# Fitting a nanobody to a hydrophobic patch of helix and strand

This site posed a mixed chemical problem: a binder had to cover nonpolar side chains on a helix and its neighbouring strands while accommodating the histidines, amides and backbone groups among them. Covering nonpolar surface is generally favourable, but polar groups that lose their water need new partners.

The target was a bacterial putative restriction endonuclease domain-containing protein, possibly just one domain of it: MADAIEIDNTEEKRKFTYADYLKWEGPERYQLIKGEAYMMASPSVEHQAILRELTIHFGSWLRGKPCQVFSAPLDVRLFPKKDNSDDTVVQPDLLVVCDKSKLAKNSINGAPELVVEILSPSNTHKELFLKFQYYLEAGVKEYWIINPESKHVLVHLFEDGHITSALYKENAAISVSVLPGLVINLGEIW

The starting binder was a 125-residue nanobody: QVQLVESGGGSVQAGGSLRLSCAASGQTSSIYLMGWFRQAPGKEREGVAALLTSVDYTYYADSVKGRFTVSLDNAKNTVYLQMNSLKPEDTALYYCAATTNWFFVPGAPSSYDYWGQGTQVTVSA

Folding the sequences together gives this model.
């Protein structure tokens, strides 16, 4: 999961768009959240190991099925516009897309059905709050927040203006709501 | 620091209505979730209703769905609980709560950092 640092244009505080984002060069990766740029930090070995295991579990189950799983790096345009004037581009650690019309050549255009974020120590409250807010507004159905330190997984389900949430401990089994029949045994991902 | 002050409690007959208010003050810009809890004597504190401060998403306990409505006035930093069709089982001390923690379960008391002192609701048969 990326730890982002807000980028400030010293003469003017400028809001960036996806069109601007596409012109950026260099080794650093960024996210845009409502026009504000956040530079992404490199993930830890622990973060990558959890992501690997989740990718194996989701990917194995999804083989031959219509939904697809992806892991970062991959741009997700939560509110895509044809003229590229949209201002929110994120890279979730893992995501599931069931609506193939959202798949573009270089990005996911629209809300994935499921998003997973794996926490790192350098995440800020602001970044996490904004991501939560905009995943809901974009139409994400299921949102997982994984805390590697506590080995807990918080699952939020969003349906028609209502939120249902559950906290799962280290060895719990999670039934994936958007993928009926898939169960993730958390003891297998740490 | 966030301070929460409830008001609007009182006594009412079954079938009646009450509206609770909770005014938030202090560093309110960091609040992600505001909610209502209740505790009857000898019972554990239980979640009643909650809302996200920045989007139109709400939580309701099954026991109050359709009867209670939670709402927010951002200009006044005040959350309300409209309680209709009250039952004697709704008798409890009602607490306002807020969290600045993004890692929350809306109905779980452990998710909330700030609490009011409570306002009594008594529903007589």
């Amino acid at each position: 999961m990326a730890d982002a640092i807000e980028i400030d244009n010293t003469e003017e505080k400028r809001k960036f768009t996806y069109a601007d984002y596409l012109k950026w060069e260099g080794p650093e990766r960024y996210q845009l959240i409502k026009g504000e740029a956040y530079m992404m930090a490199s993930p830890s070995v622990e973060h990558q190991a959890i992501l690997r295991e989740l990718t194996i579990h989701f990917g194995s189950w999804l083989r031959g099925k219509p939904c697809q799983v992806f892991s970062a790096p991959l741009d997700v345009r939560l509110f895509p516009k044809k003229d590229n004037s949209d201002d929110t581009v994120v890279q979730p650690d893992l995501l599931v897309v069931c609506d193939k019309s959202k798949l573009a050549k270089n990005s996911i255009n629209g809300a994935p059905e499921l998003v997973v974020e794996i926490l790192s120590p350098s995440n800020t409250h602001k970044e996490l709050f904004l991501k939560f807010q905009y995943y809901l507004e974009a139409g994400v159905k299921e949102y997982w927040i994984i805390n590697p330190e506590s080995k807990h997984v918080l699952v939020h389900l969003f349906e028609d203006g209502h939120i249902t949430s559950a906290l799962y401990k280290e060895n719990a089994a999670i039934s994936v709501s958007v993928l009926p029949g898939l169960v993730i045994n958390l003891g297998e991902i740490w | 620091q966030v301070q929460l002050v409830e008001s609007g409690g009182g006594s009412v007959q079954a079938g009646g209505s009450l509206r609770l208010s909770c005014a938030a003050s202090g560093q309110t810009s960091s609040i992600y979730l505001m909610g209502w809890f209740r505790q009857a004597p000898g019972k554990e504190r239980e979640g009643v209703a909650a809302l996200l401060t920045s989007v139109d998403y709400t939580y309701y306990a099954d026991s109050v769905k359709g009867r209670f409505t939670v709402s927010l006035d951002n200009a006044k930093n005040t959350v309300y609980l409209q309680m209709n069709s009250l039952k004697p089982e709704d008798t409890a001390l009602y607490y306002c709560a807020a969290t600045t923690n993004w890692f929350f379960v809306p109905g779980a008391p452990s998710s909330y950092d700030y609490w009011g002192q409570g306002t009594q609701v008594t529903v007589s048969a």

Every structure and binding outcome here came from computation, with nothing measured experimentally. Numbering is sequential along each chain and follows no antibody scheme.

At the start, the binder's Tyr32 in CDR1 lay against the target helix. CDR2 reached from that helix to a strand, where binder Thr58 made backbone hydrogen bonds, and CDR3 laid Trp102, Phe103 and Phe104 across largely nonpolar surface. A script chose the edits, and each mutant was compared with the parent sequence, meaning the best design up to that point.

## 1. S54K, V55L and D56S

Together, S54K, V55L and D56S likely left complex formation about unaffected. Binder Ser54 had hydrogen-bonded to target Gln133, whereas the lysine lay against target Phe129. Leucine at 55 kept the valine's contacts with target Gln133 and Leu136 and traded Glu137 for Phe132, while position 56 stayed peripheral. The hydrogen bond may have been dispensable, or its loss may have been offset. None of these edits was kept.

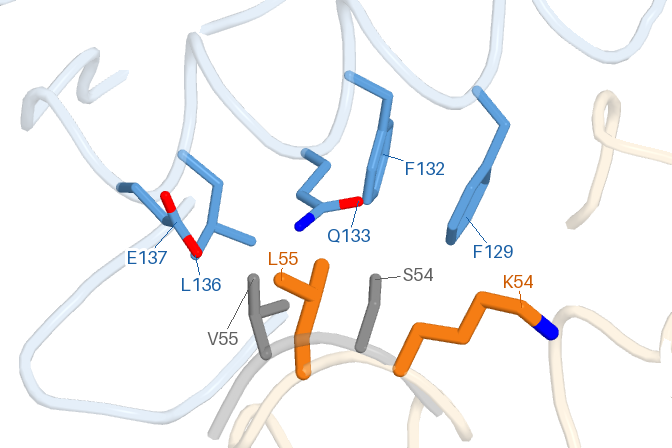
V55L and S54K beside target Phe129, Phe132, Gln133 and Leu136, with old side chains gray, new ones orange and target residues blue. Only one of the repeated predictions is pictured each time, with dashes for its possible hydrogen bonds; the text counts only contacts that most of the models share.

## 2. P106S

According to the prediction, the P106S mutant bound far worse than the parent sequence. Binder Pro106 had rested on target Ile163, and with serine no reliable complex emerged. Proline both supplies nonpolar surface and restricts the backbone, so either property could have mattered to CDR3. The proline stayed.

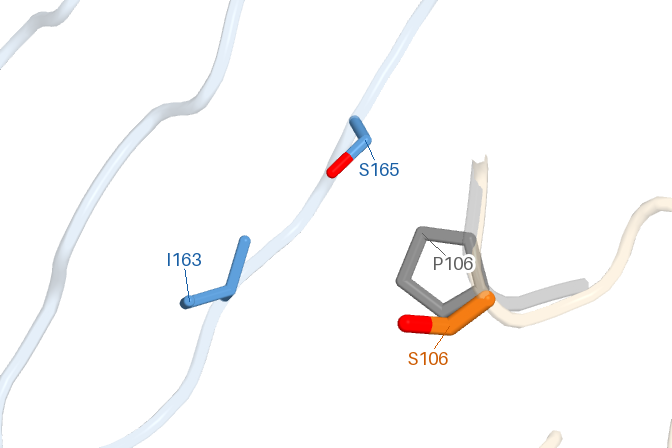
P106S near target Ile163 and Ser165.

## 3. D56V, Y57K and Y59G

The mutant carrying D56V, Y57K and Y59G was predicted to perform far worse than the parent sequence and was dropped. Binder Tyr57 had covered target Leu136, Phe158, Gly161 and His162, while binder Asp56 and Tyr59 only grazed the surface. The mutant could not be placed with confidence. Replacing a well-packed ring with a charged chain was a plausible cause, although glycine at 59 could also have loosened the binder's backbone.

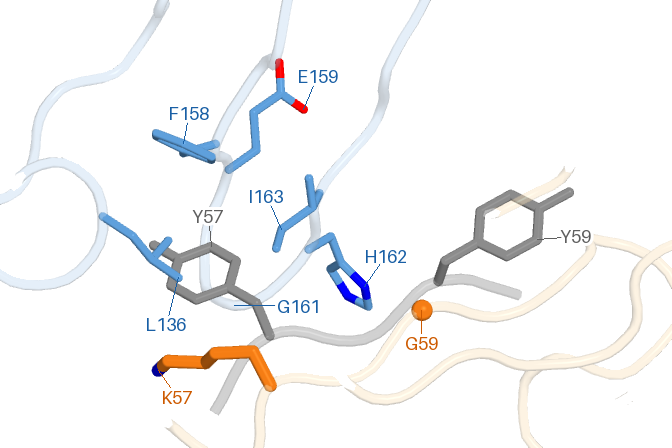
Y57K and Y59G with target Leu136, Phe158, His162 and Ile163.

## 4. L52W, Y57F and T58V

As for L52W, Y57F and T58V, the computed result was much looser binding, with no trustworthy arrangement of the complex. Binder Leu52 had packed against target Phe132, and tryptophan may have been too bulky there. The other edits removed hydroxyls from binder Tyr57 and from Thr58, whose backbone paired with target Gly161 and Ile163. These effects could not be separated, and all three edits were discarded.

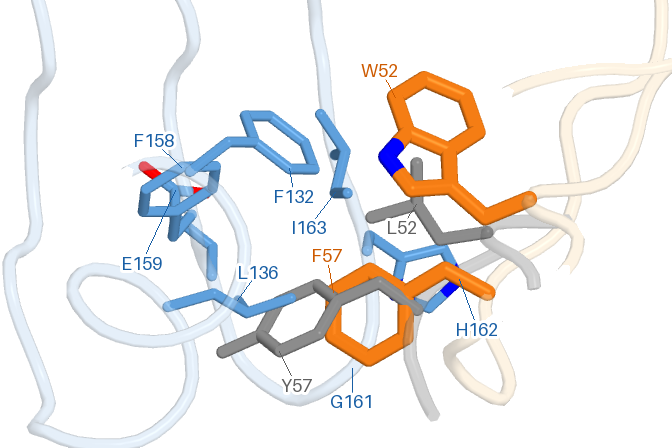
Y57F and L52W among target Phe132, Leu136, Phe158 and Ile163.

## 5. F103W

F103W was expected to raise affinity for the target, and it entered the parent sequence. Binder Phe103 had contacted target Ile145, Leu154 and Leu167 on the strands. Tryptophan kept those partners and also reached target Asn147, although binder Val55 lost its packing against target Gln133. The larger indole probably covered this stretch of sheet more completely.

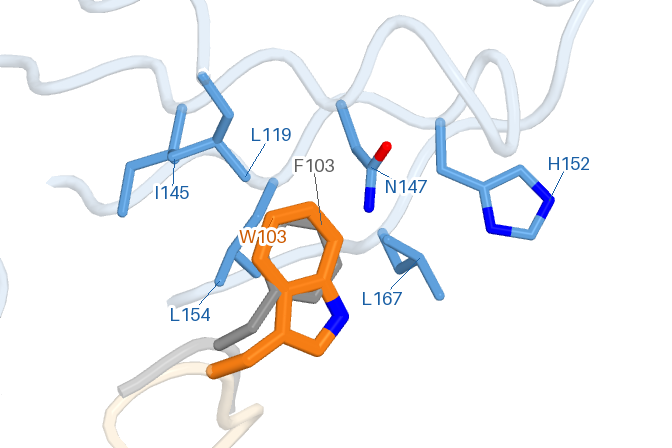
F103W against target Ile145, Asn147, Leu154 and Leu167.

## 6. L52I

The modelled interaction between the target and the L52I mutant was essentially unaffected. Isoleucine preserved the leucine's contact with target Phe132 and added one with target Ile163. The position apparently accepted either branching pattern at this size, and the added contact brought no clear gain. Leucine remained in the parent sequence.

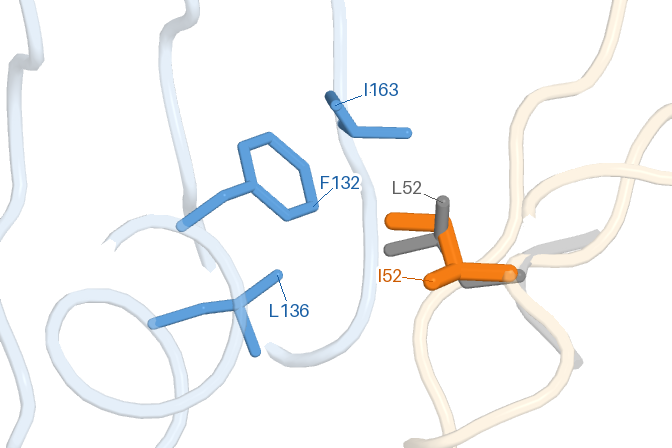
L52I beside target Phe132, Leu136 and Ile163.

## 7. L52F, S54L and T58K

Combining L52F, S54L and T58K likely disfavored complex formation by a large margin, so the mutant was set aside. Binder Thr58 had made backbone hydrogen bonds with target Gly161 and Ile163, plus a hydrogen bond to His162. Lysine lost all of these and only brushed that segment. Phenylalanine at 52 touched target Phe132 and Ile163, and leucine at 54 gained packing on target Phe129.

Disrupted backbone pairing was a reasonable explanation. Side-chain edits can break such pairing by shifting a strand, and here either the lysine or the nearby new ring could have done so.

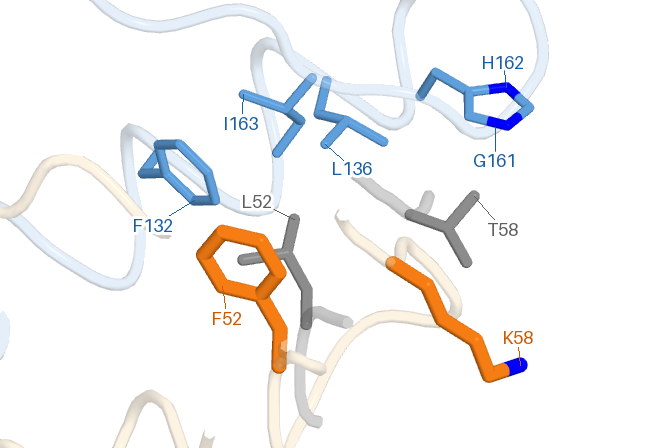
T58K and L52F with target Phe132, Gly161, His162 and Ile163.

## 8. T58Q, N101L and V105H

The prediction had the T58Q, N101L and V105H mutant binding far worse than the parent sequence, which was retained. Besides the hydrogen-bonded Thr58, the binder gave up Asn101, which skimmed target His125, and Val105, which sat on target Ser165. Threonine and valine are compact, beta-branched residues, so longer replacements may have disturbed local shape. Without a dependable model of the complex, the cause remained open.

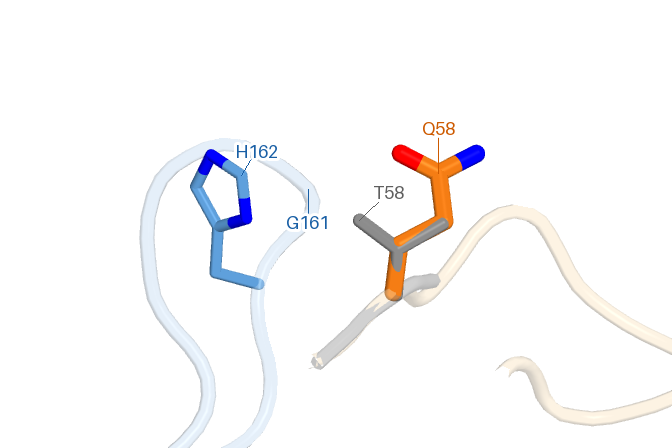
T58Q, with the mutant laid onto the earlier design's pose, near target Gly161 and His162.

## 9. P106L

Against the target, P106L was computed to perform worse than the parent sequence and was not kept. Leucine still touched target Ile163, as proline had. However, binder Tyr57 lost target Leu136 and Phe158 while gaining packing on Ile163 and a hydrogen bond to its backbone, so a CDR3 edit had altered CDR2 contacts. The setback was smaller than with serine, suggesting that nonpolar character replaced only part of what proline offered.

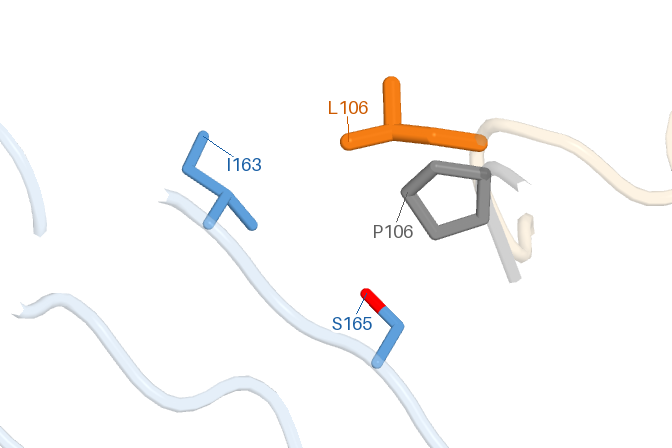
P106L next to target Ile163 and Ser165.

## 10. W103I

With W103I, predicted binding was much looser, and tryptophan stayed. Binder Trp103 had spanned target Ile145, Asn147, Leu154 and Leu167, whereas the mutant found no convincing placement. With tryptophan ahead of phenylalanine and isoleucine far behind, this position seemed to need a broad aromatic face as well as hydrophobicity.

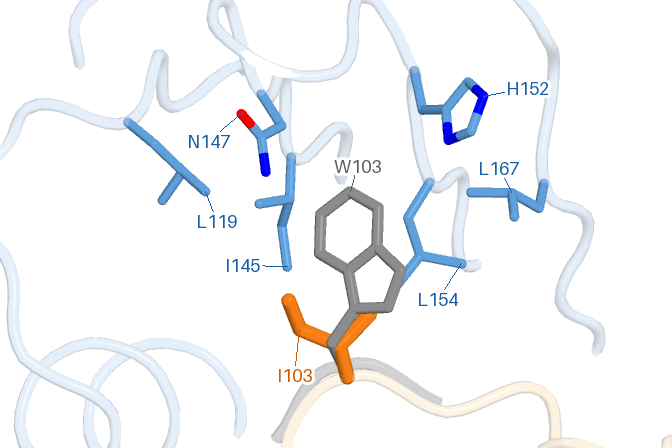
W103I facing target Ile145, Asn147, Leu154 and Leu167.

## 11. Y32L

Y32L in the binder was expected to increase affinity and was carried forward with F103W. Tyrosine had lain on target His125 and Phe129, while leucine sat further along the helix, against Phe129, Phe132 and Gln133.

CDR3 adjusted too. The backbone of binder Trp102 gained a hydrogen bond to target His156, binder Trp103 reached target His152, and binder Phe104 met target Ile163. Some packing was lost, including that of binder Trp102 on target His125. The smaller side chain may have let the whole interface settle differently.

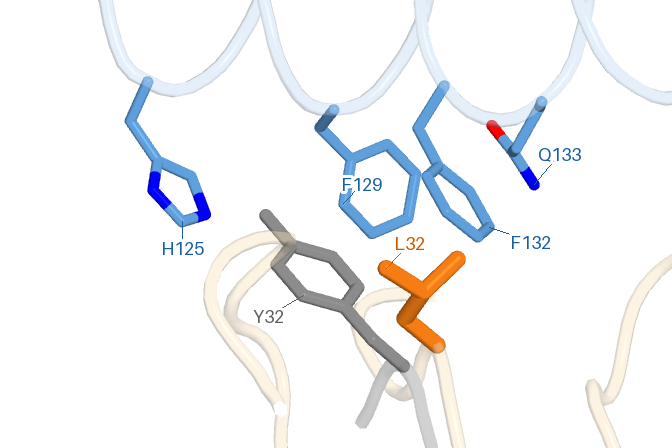
Y32L along target His125, Phe129, Phe132 and Gln133.

## 12. L52Y

The predicted interaction with the L52Y mutant suffered badly, and the edit was rejected. Tyrosine kept target Phe132 and added Ile163, just as isoleucine had. This time, though, several recently gained contacts vanished: binder Leu32 with target Gln133, binder Trp102 with target His156, and binder Phe104 with target Ile163. A ring at 52 probably crowded the interface, which would also fit the combined mutants carrying tryptophan or phenylalanine there.

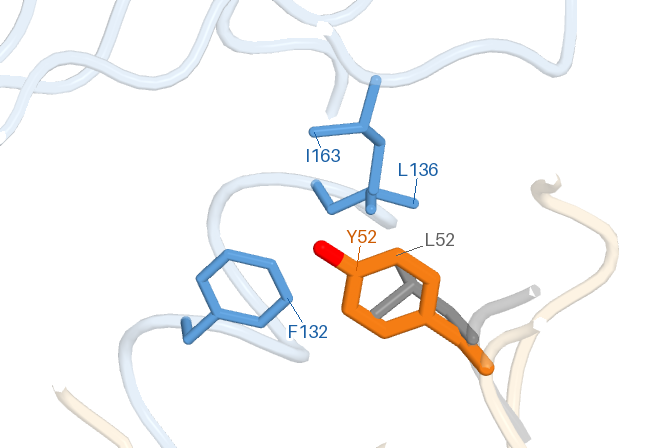
L52Y with target Phe132, Leu136 and Ile163.

## 13. Y57L, W102F and W103I

Y57L, W102F and W103I together likely disfavored complex formation strongly, and none was retained. Leucine at 57 kept the tyrosine's partners, and phenylalanine at 102 kept much of the tryptophan's packing but lost the backbone hydrogen bond to target His156. Isoleucine at 103 held only target Ile145, giving up Asn147, His152, Leu154 and Leu167. Since W103I alone had been very damaging, it could account for much of this result.

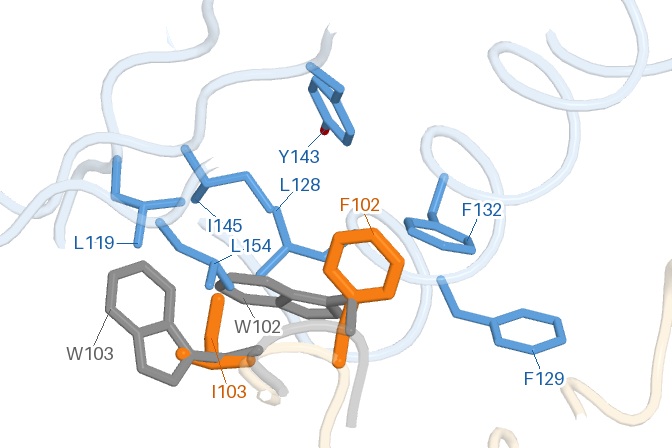
W102F and W103I among target Leu128, Phe132, Tyr143, Ile145 and Leu154.

## 14. T58S

According to the prediction, T58S bound about as well as the parent sequence, which stayed unchanged. Serine lost the threonine's hydrogen bond to target His162 but preserved the backbone pairing with target Gly161 and Ile163. That suggested the pairing mattered more than either the histidine contact or the threonine methyl group.

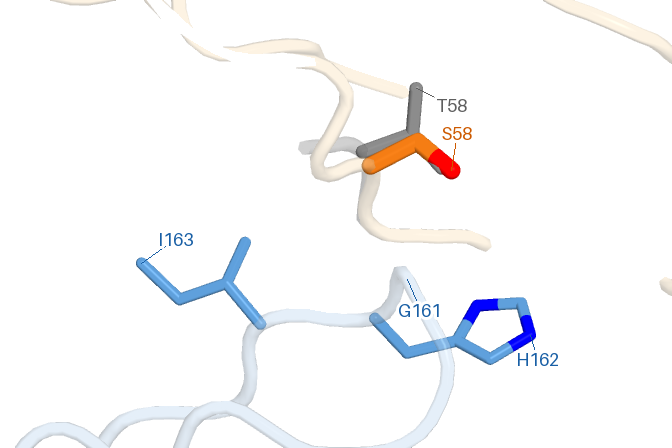
T58S alongside target Gly161, His162 and Ile163.

## 15. Y57R

The Y57R mutant performed worse than the parent sequence in the modelling and was dropped. Arginine kept target Leu136, Gly161 and His162 and added Ile163, but lost Phe158. Its long chain could apparently mimic some of the tyrosine's packing, at the probable cost of an aromatic partnership and of placing charge beside nonpolar surface.

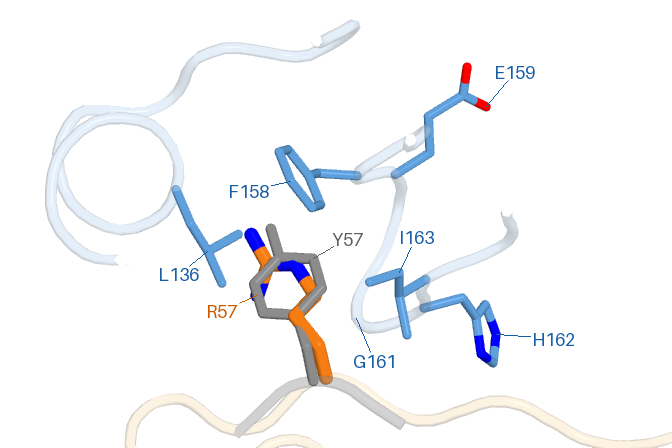
Y57R near target Leu136, Phe158, His162 and Ile163.

## 16. L52I, D56W and W102Y

For L52I, D56W and W102Y, the prediction was tighter binding, and all three were kept. Isoleucine at 52 added target Leu136 and Ile163 to the existing Phe132 contact. Tyrosine at 102 retained target Leu128, Phe132 and Ile145 and the backbone hydrogen bond to His156, while releasing Leu119 and Phe129. Tryptophan at 56, like the aspartate, hardly reached target Gly161. Binder Ser54 and Val55 gained packing on target Gln133 and Glu137, respectively.

No single edit could take the credit. L52I had been neutral in an earlier background, and the contacts offered no clear role for D56W.

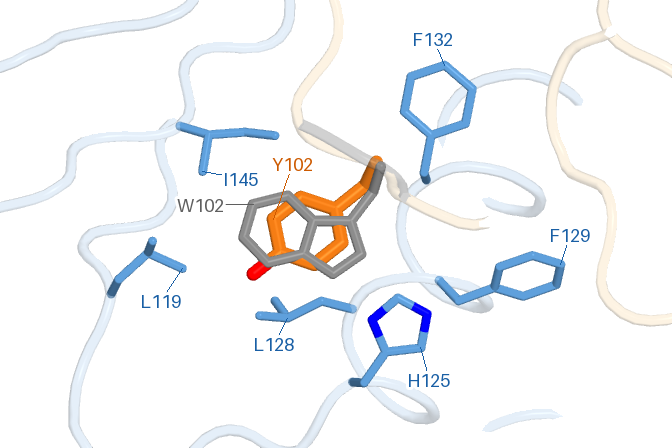
W102Y surrounded by target Leu119, Leu128, Phe129, Phe132 and Ile145.

## The final design and what the target wants

The best design carried Y32L, L52I, D56W, W102Y and F103W. It was predicted to bind far better than the start, with a confidently modelled interface.

Final sequence: QVQLVESGGGSVQAGGSLRLSCAASGQTSSILLMGWFRQAPGKEREGVAALITSVWYTYYADSVKGRFTVSLDNAKNTVYLQMNSLKPEDTALYYCAATTNYWFVPGAPSSYDYWGQGTQVTVSA

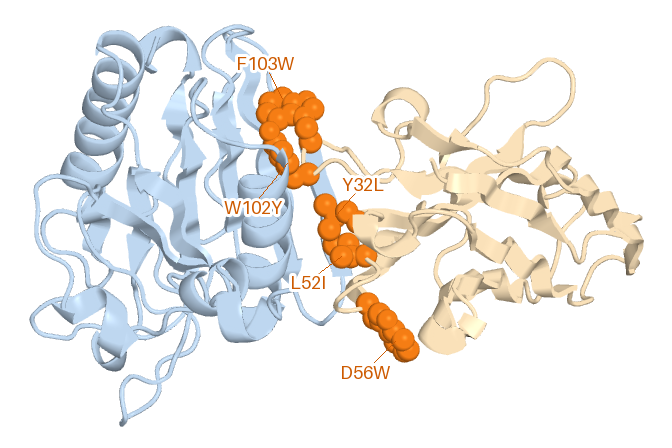
The whole final complex, with the target pale blue, the binder pale orange and the side chains that differ from the start as orange spheres.

The predictions favor an aromatic CDR3 over the target's nonpolar surface. The clearest preference is for tryptophan at binder position 103, spread across target Ile145, Leu154 and Leu167. Tyrosine or tryptophan fits at 102, and proline is preferred at 106. Binder Phe104 also sits in the interface, though it was never varied.

Against the helix, they favor medium-sized aliphatic side chains on the binder: leucine at 32, and leucine or isoleucine at 52. Further along CDR2, they favor tyrosine at 57 against target Leu136 and Phe158, and threonine or serine at 58, with its backbone paired to target Gly161 and Ile163.

They argue against a ring at binder position 52, a positive charge at 57, isoleucine at 103, and serine or leucine at 106. Long side chains at 58 also look risky, although they appeared only alongside other edits.